Student: The target is an HTH cro/C1-type domain-containing protein: MRRYDYSKLRGKIKEKLGTEGIFANKIGRTQNFVSKVFNNGTYFGQEDIARSAEILGIPVNEIGIYFFTSEVHKKETLK

The starting nanobody, numbered sequentially, is: DVQLVESGGGLVQPGGSLRLSCAASESISGVYFLAWYRQGPGEQRELVAVISNDGSTFYADSVKGRFTISRDNAKNMVYLLMSNLRPEDTAVYYCNRVNAPPWGQGTQVTVSS

Predicted complex (target, then binder):
């Protein structure tokens, strides 16, 4: 799978929760799982995304910018 | 879990249109996120479009303005309407829940002059 850019999500986590460890705990995951996701070693599932949005106060219509933004330098997605 | 079967692929000329269909084996009304992905020759699989359970959508930049994802929960169907197709849209297209292996067989779309 192509890689995602989580920089906006990580900023929201710091703003609302302070640490990624607290975030991992609140979504029922380990810090290692979350670290792997942020390094594109695995992916959030549907329930991970839904719980994250609820915990962080992300409206459903903004989920794409936090969870599905592709890394830059793709031919069609550069901008 | 819900099994999803893709169909509607084919050979189409550049600038053409095609609608892909995805039939679910069970109700999709409780599924938070449904998506279309694609994998071109020698490429990694990439997200194309997502539709949430409230109807909100997200598109990869490469297809934004040309593709439309929709879902019909009553019919257990997900659709991808593709317009203004380009050769680089040539791929096997997959319908699935977001980030949920395993993948189906997909449906081949070939855009060729």
């Amino acid at each position: 799978m192509r890689r995602y850019d989580y920089s906006k999500l990580r900023g929201k986590i710091k703003e609302k929760l302070g640490t990624e460890g607290i975030f991992a705990n609140k979504i029922g995951r380990t810090q290692n799982f979350v670290s792997k996701v942020f390094n594109n070693g695995t992916y959030f599932g549907q329930e991970d995304i839904a719980r994250s949005a609820e915990i962080l106060g992300i409206p459903v219509n903004e989920i794409g910018i936090y969870f599905f933004t592709s890394e830059v330098h793709k031919k069609e997605t550069l901008k | 879990d819900v099994q999803l079967v893709e169909s509607g692929g084919g050979l189409v000329q550049p600038g053409g249109s095609l609608r892909l269909s995805c039939a679910a084996s069970e109700s999709i009304s409780g599924v938070y996120f449904l998506a279309w992905y694609r994998q071109g020759p020698g490429e990694q699989r990439e997200l194309v479009a997502v539709i949430s359970n409230d109807g909100s959508t997200f598109y990869a930049d490469s297809v934004k303005g040309r593709f439309t994802i929709s879902r019909d929960n009553a019919k257990n169907m997900v659709y991808l309407l593709m317009s203004n197709l380009r050769p680089e849209d040539t791929a096997v297209y997959y319908c699935n829940r977001v980030n949920a292996p395993p993948w189906g067989q997909g449906t081949q779309v070939t855009v060729s002059s």

Tutor: All structures and binding outcomes here are computational estimates, and none has been measured.

Student: What happens in the first round, with F58L in the binder's CDR2?

Tutor: Predicted affinity falls sharply, so the starting design remains our reference. F58 rests against target G64 and F68, whereas the leucine variant has no reliable pose. Glycine leaves a flat patch of exposed backbone, which a ring probably covers better than a branched side chain.

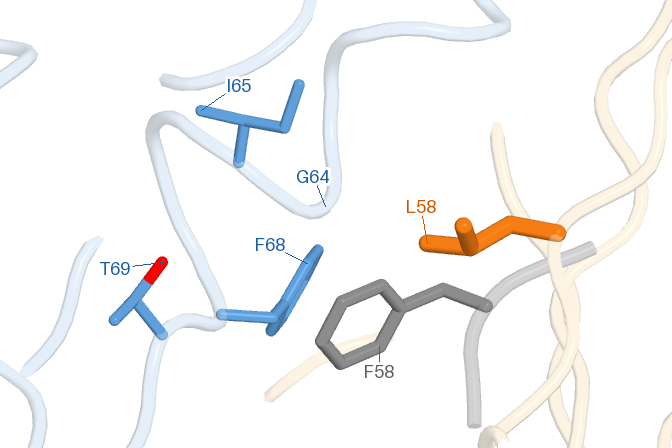
F58L beside target G64 and F68, with the old side chain gray, the new one orange and target residues blue. Each close-up shows one of several predicted models, with close polar atoms joined by dashes; the text follows the consensus of the predictions, so the two can differ.

Student: What about Y32K, in CDR1?

Tutor: The modelled interaction gets stronger, making this the new reference. Tyrosine packs against target Q46 and A50. Lysine keeps the A50 contact and a backbone hydrogen bond to Q46, and adds a salt bridge to target E47. Pairing opposite charges plausibly helps here.

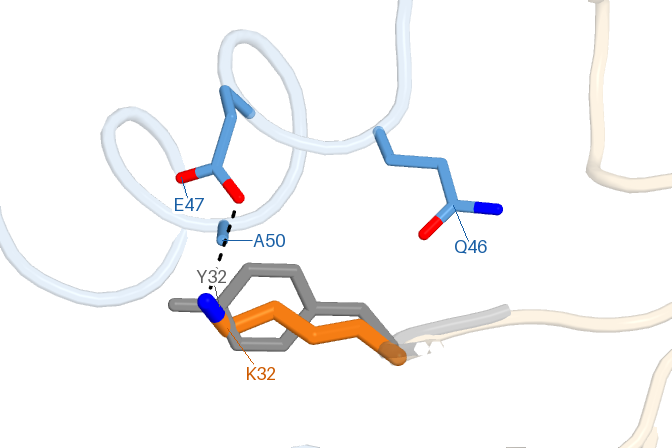
Y32K near target Q46, E47 and A50.

Student: And V98I, in CDR3?

Tutor: It is computed to be unfavorable and is dropped. Valine touches target F68, while the longer isoleucine also reaches Q46 and I49. However, binder K32, V50 and D54 lose contact with target A50, F68 and V60, respectively. In this setting, the extra bulk may unsettle the surrounding fit.

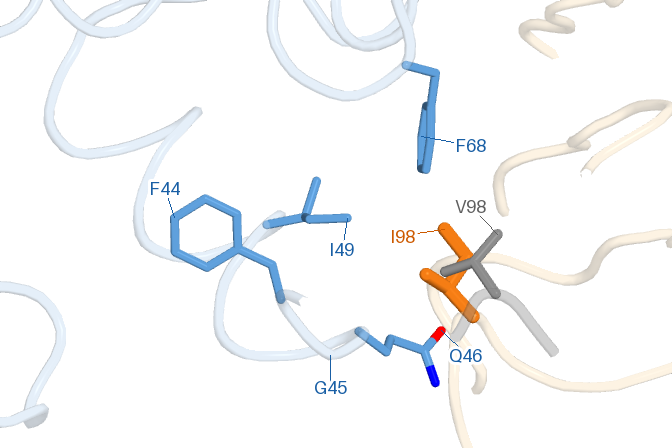
V98I among target Q46, I49 and F68.

Student: How do S52Y in CDR2 and P101E in CDR3 fare together?

Tutor: Predicted affinity hardly moves, so the reference stands. Serine only grazes target V60, whereas tyrosine lies against V60, I63 and F68 and hydrogen-bonds to the G64 backbone. Binder D54 and S56 lose their target contacts, perhaps offsetting that gain. Position 101 has no lasting contact with either side chain.

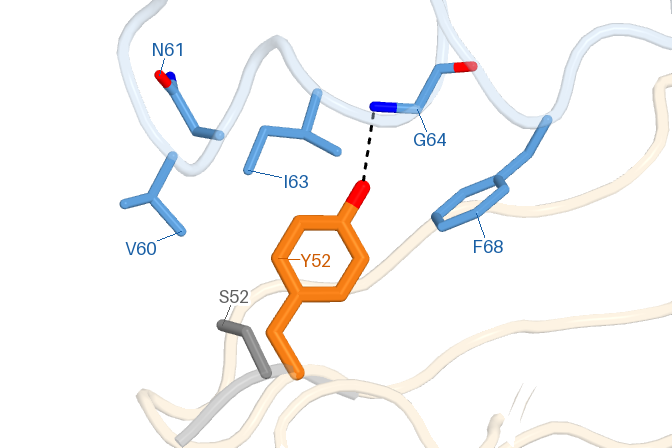
S52Y with target V60, I63, G64 and F68.

Student: What does V31I do in CDR1?

Tutor: The modelled interaction is essentially unchanged, and valine stays. Both residues merely brush target Q46, so the added carbon finds little to cover.

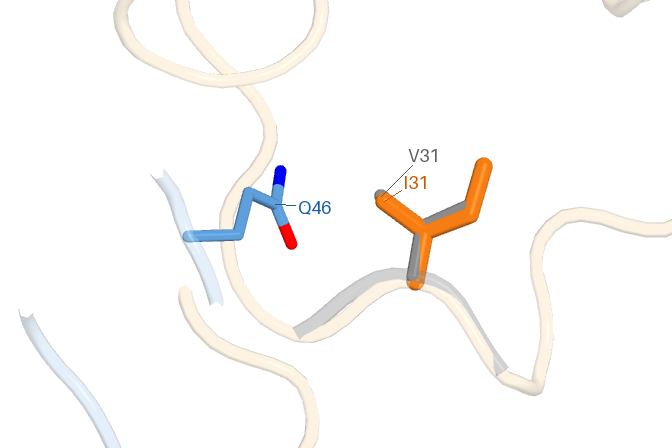
V31I next to target Q46.

Student: Suppose V31L, V50I, S52P and S56Y come together?

Tutor: Predicted affinity drops steeply, and the set is discarded. In the reference, binder V50 meets target F68, and S56 meets V60 and N61. The variant cannot be placed with confidence. Crowding, or proline distorting CDR2, could be responsible, but no single replacement can be blamed.

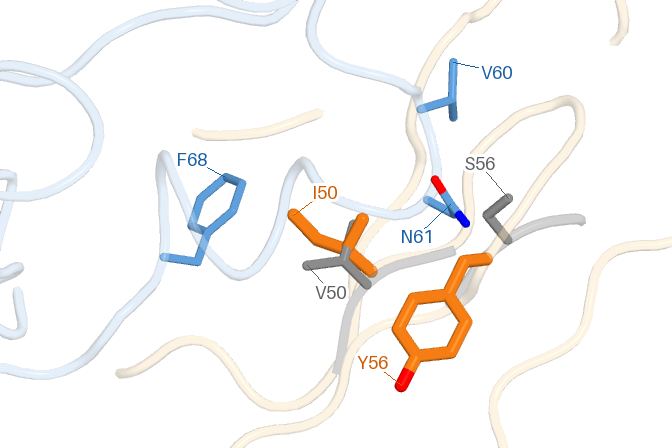
S56Y and V50I near target V60, N61 and F68.

Student: What follows from F33I in CDR1, paired with F58K?

Tutor: The modelled interaction gets much weaker, with no dependable pose, so neither is kept. F33 normally nestles against target Q46, I49 and I63, while F58 covers G64 and F68. Removing both rings and putting a charge by that nonpolar surface probably strips away central packing.

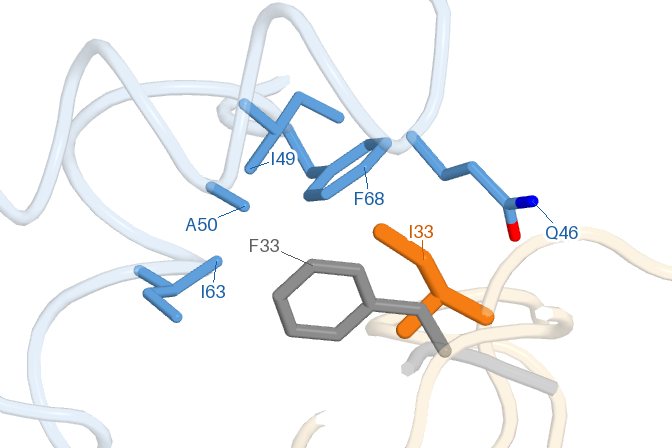
F33I facing target Q46, I49 and I63.

Student: How about G30P, S52Y, S56T and P101E?

Tutor: Predicted affinity rises, and all four enter the reference. Y52 again covers target V60, I63 and F68 and bonds to the G64 backbone. T56 retains V60 but lets go of N61, and binder N99 gains a hydrogen bond to target Y4. Since S52Y with P101E was neutral, G30P, S56T or both seem to make the difference. P30 has no stable target contact, though proline might stiffen CDR1.

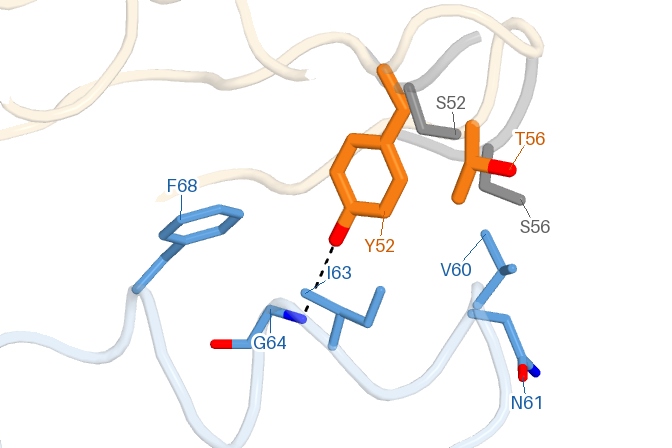
S52Y and S56T beside target V60, N61, I63, G64 and F68.

Student: What is the result of Y52L with N99H?

Tutor: The pair is computed to be unfavorable and is set aside. Like asparagine, H99 touches target Y43 and hydrogen-bonds to Y4 and the F44 backbone, and it adds packing on Y4. L52, though, only skims target V60 and I63, giving up F68 and the G64 bond. Losing the tyrosine is the likelier cause, although the replacements are not separated.

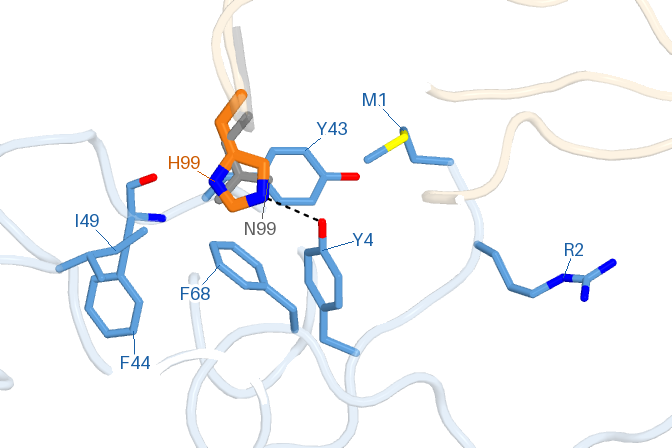
N99H near target Y4, Y43 and F44.

Student: And V98I on the present reference?

Tutor: Here the modelled interaction gets stronger, so I98 is carried forward. It keeps target F68 and trades valine's backbone hydrogen bond to Q46 for packing against that residue. Binder K32 also settles against Q46, while F33 loses its backbone bond there. The contrast with round three suggests that the intervening replacements let the interface accommodate isoleucine.

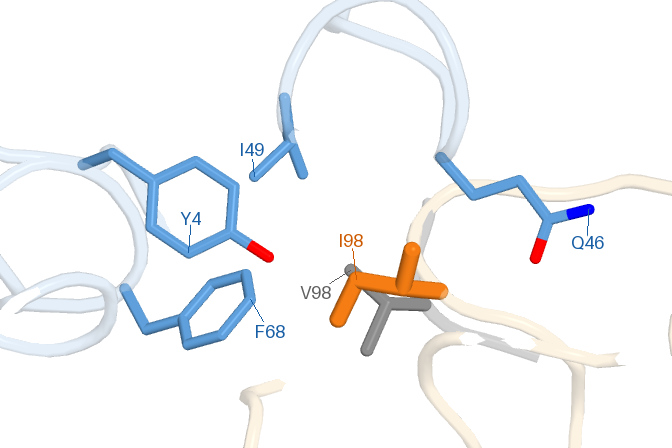
V98I between target Q46 and F68.

Student: What comes of K32Y, F33T, Y52I and I98T?

Tutor: Predicted affinity falls a long way, and the reference holds. No convincing pose emerges. Binder F33, Y52 and I98 all touch target F68, so shrinking them together, two to polar threonine, probably dismantles a hydrophobic cluster. Lysine's contact with target E47 is at stake too.

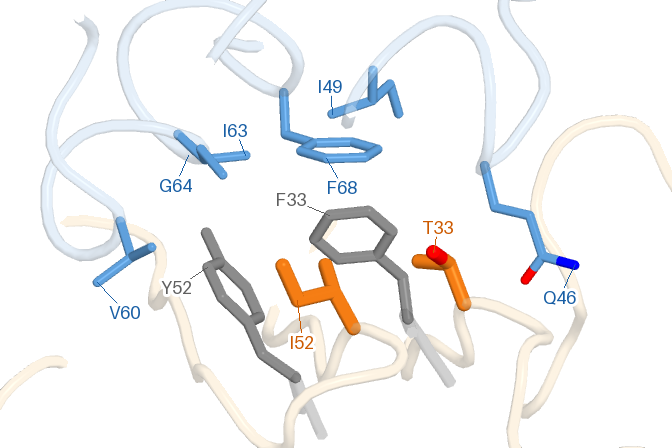
F33T and Y52I around target I49, V60, I63 and F68.

Student: How does V31I fare in this background?

Tutor: It is computed to be strongly unfavorable and is not adopted. Position 31 still just grazes target Q46. Binder K32 and I98 stop packing on Q46 and F33 leaves target F68, although F33 and R97 gain backbone bonds to Q46. That suggests a shifted fit, but hardly explains so large a loss.

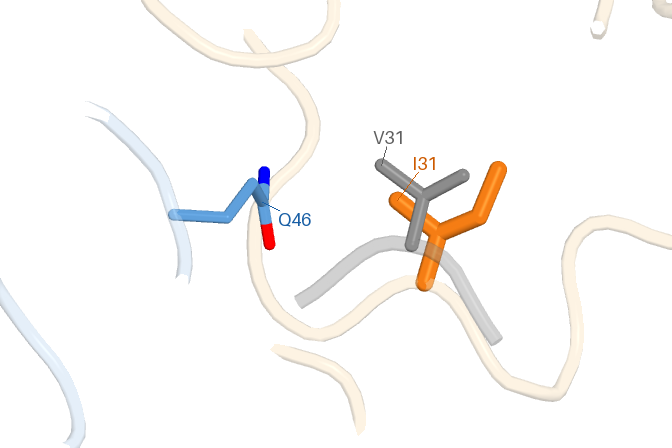
V31I alongside target Q46.

Student: What about K32L?

Tutor: Predicted affinity stays about level, and lysine is retained. Leucine preserves the packing and backbone bond with target Q46 but loses E47 and A50. A positive charge therefore looks dispensable in this design.

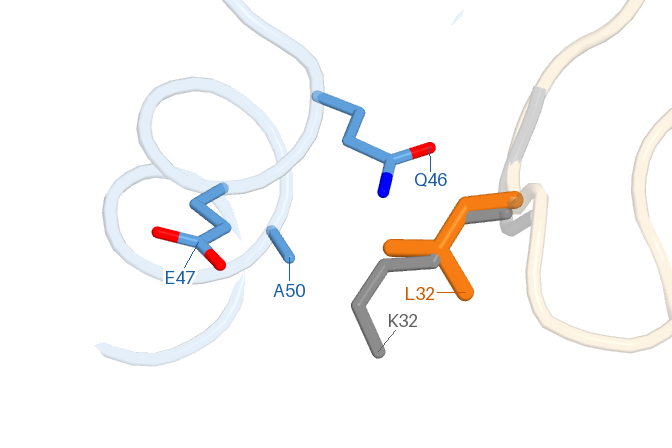
K32L with target Q46, E47 and A50.

Student: And T56R, in CDR2?

Tutor: The modelled interaction gets weaker, so threonine stays. Both touch target V60, leaving no change in contacts to explain it. Arginine may pay for its length and charge without finding a partner.

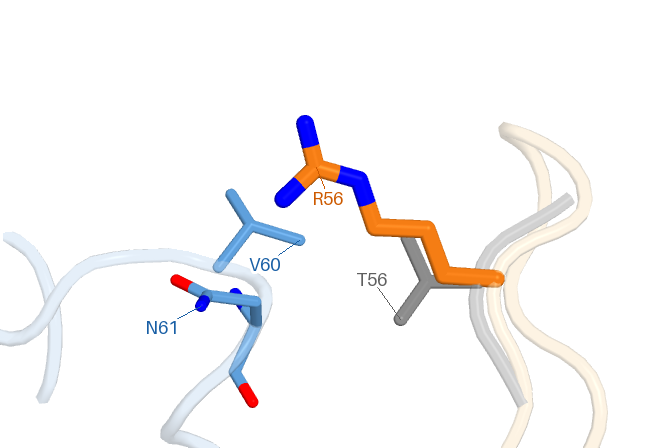
T56R by target V60 and N61.

Student: What happens with V31T, V50I, Y52E and F58Y?

Tutor: Predicted affinity falls heavily, no trustworthy pose is found, and none is kept. Glutamate would put a charge where Y52 covers nonpolar target V60, I63 and F68, while Y58 would bring a hydroxyl to the ring lying on G64. Either could hurt, as could the other two.

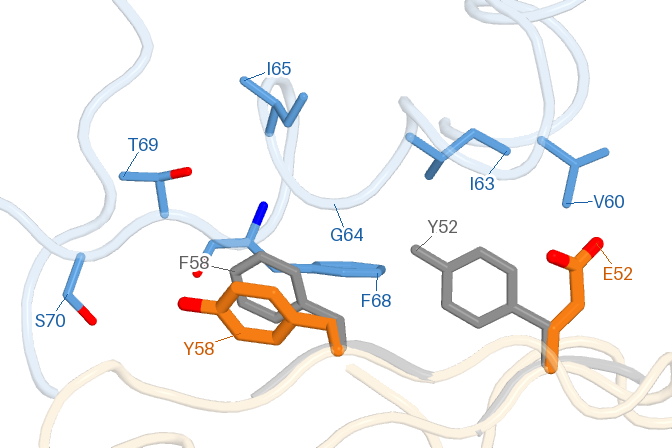
F58Y and Y52E, overlaid on the earlier design's pose, near target V60, I63, G64 and F68.

Student: What does F33I do alone?

Tutor: It is computed to be unfavorable, so phenylalanine remains. Isoleucine holds target Q46 and I49 and regains a backbone bond to Q46, but reaches neither I63 nor F68. Binder Y52 also loses F68 and its G64 bond, suggesting that the ring at 33 supports its neighbor.

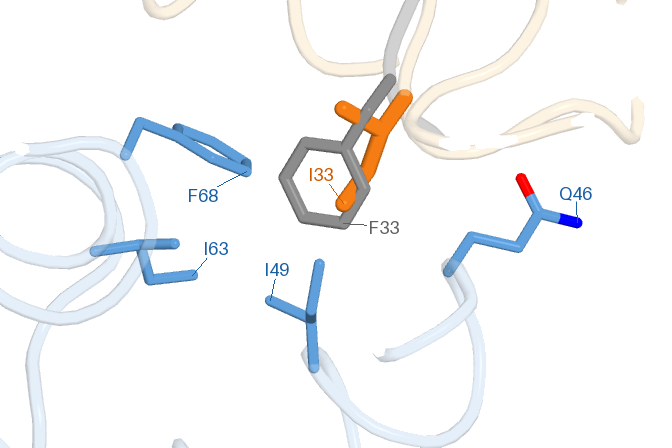
F33I among target Q46, I49, I63 and F68.

Student: How about V31I with R97V in CDR3?

Tutor: Predicted affinity rises, and both join the reference. R97 has no persistent target contact, whereas V97 packs against target Q46, and binder I98 now reaches I49. I31 still only brushes Q46. As V31I alone was strongly unfavorable on the same reference, R97V appears to drive the gain, alone or in concert with it.

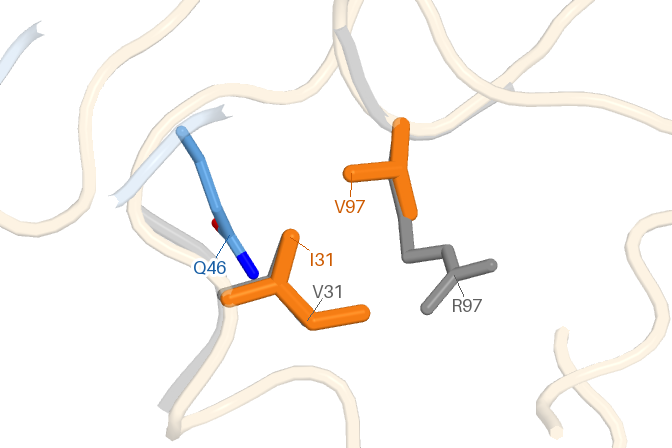
V31I and R97V near target Q46.

Student: Which design is best overall?

Tutor: That last one, with a confidently modelled interface and much higher predicted affinity than the start. It carries G30P, V31I, Y32K, S52Y, S56T, R97V, V98I and P101E: DVQLVESGGGLVQPGGSLRLSCAASESISPIKFLAWYRQGPGEQRELVAVIYNDGTTFYADSVKGRFTISRDNAKNMVYLLMSNLRPEDTAVYYCNVINAEPWGQGTQVTVSS

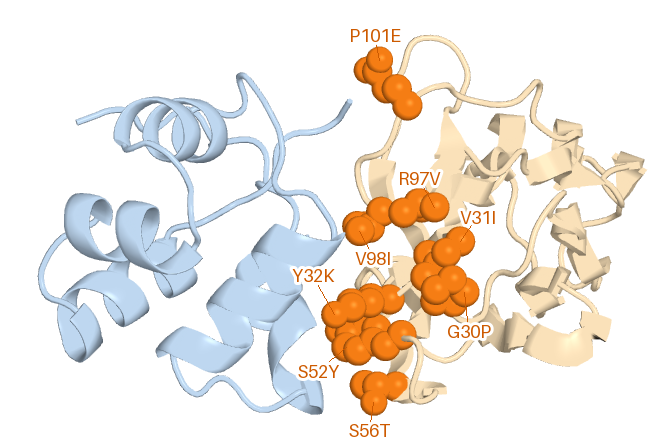
The final complex, with the target pale blue, the binder pale orange and side chains differing from the start as orange spheres.

Student: So what does this target want from a binder?

Tutor: The predictions favor aromatic cover for the target's nonpolar patch of I49, V60, I63, G64 and F68. Binder F33 and F58 supply it, along with Y52, which also bonds to the backbone. Binder L47, V50 and I98 add aliphatic packing around target F68, and V97 meets Q46, although isoleucine at 98 helps only in a suitable background.

At the edges, they favor compact threonine at binder position 56 and accept lysine or leucine at 32. Binder N99 provides hydrogen bonds to target Y4 and F44, and the framework holds the target's N terminus, with binder E46 forming a salt bridge to target R2. These polar contacts persist, but their importance is not isolated.

The predictions argue against shrinking the rings at 33, 52 and 58, bringing charge onto the nonpolar patch, or placing arginine at 56. They also warn against assuming that a replacement, even at a peripheral position like 31, behaves alike in every design.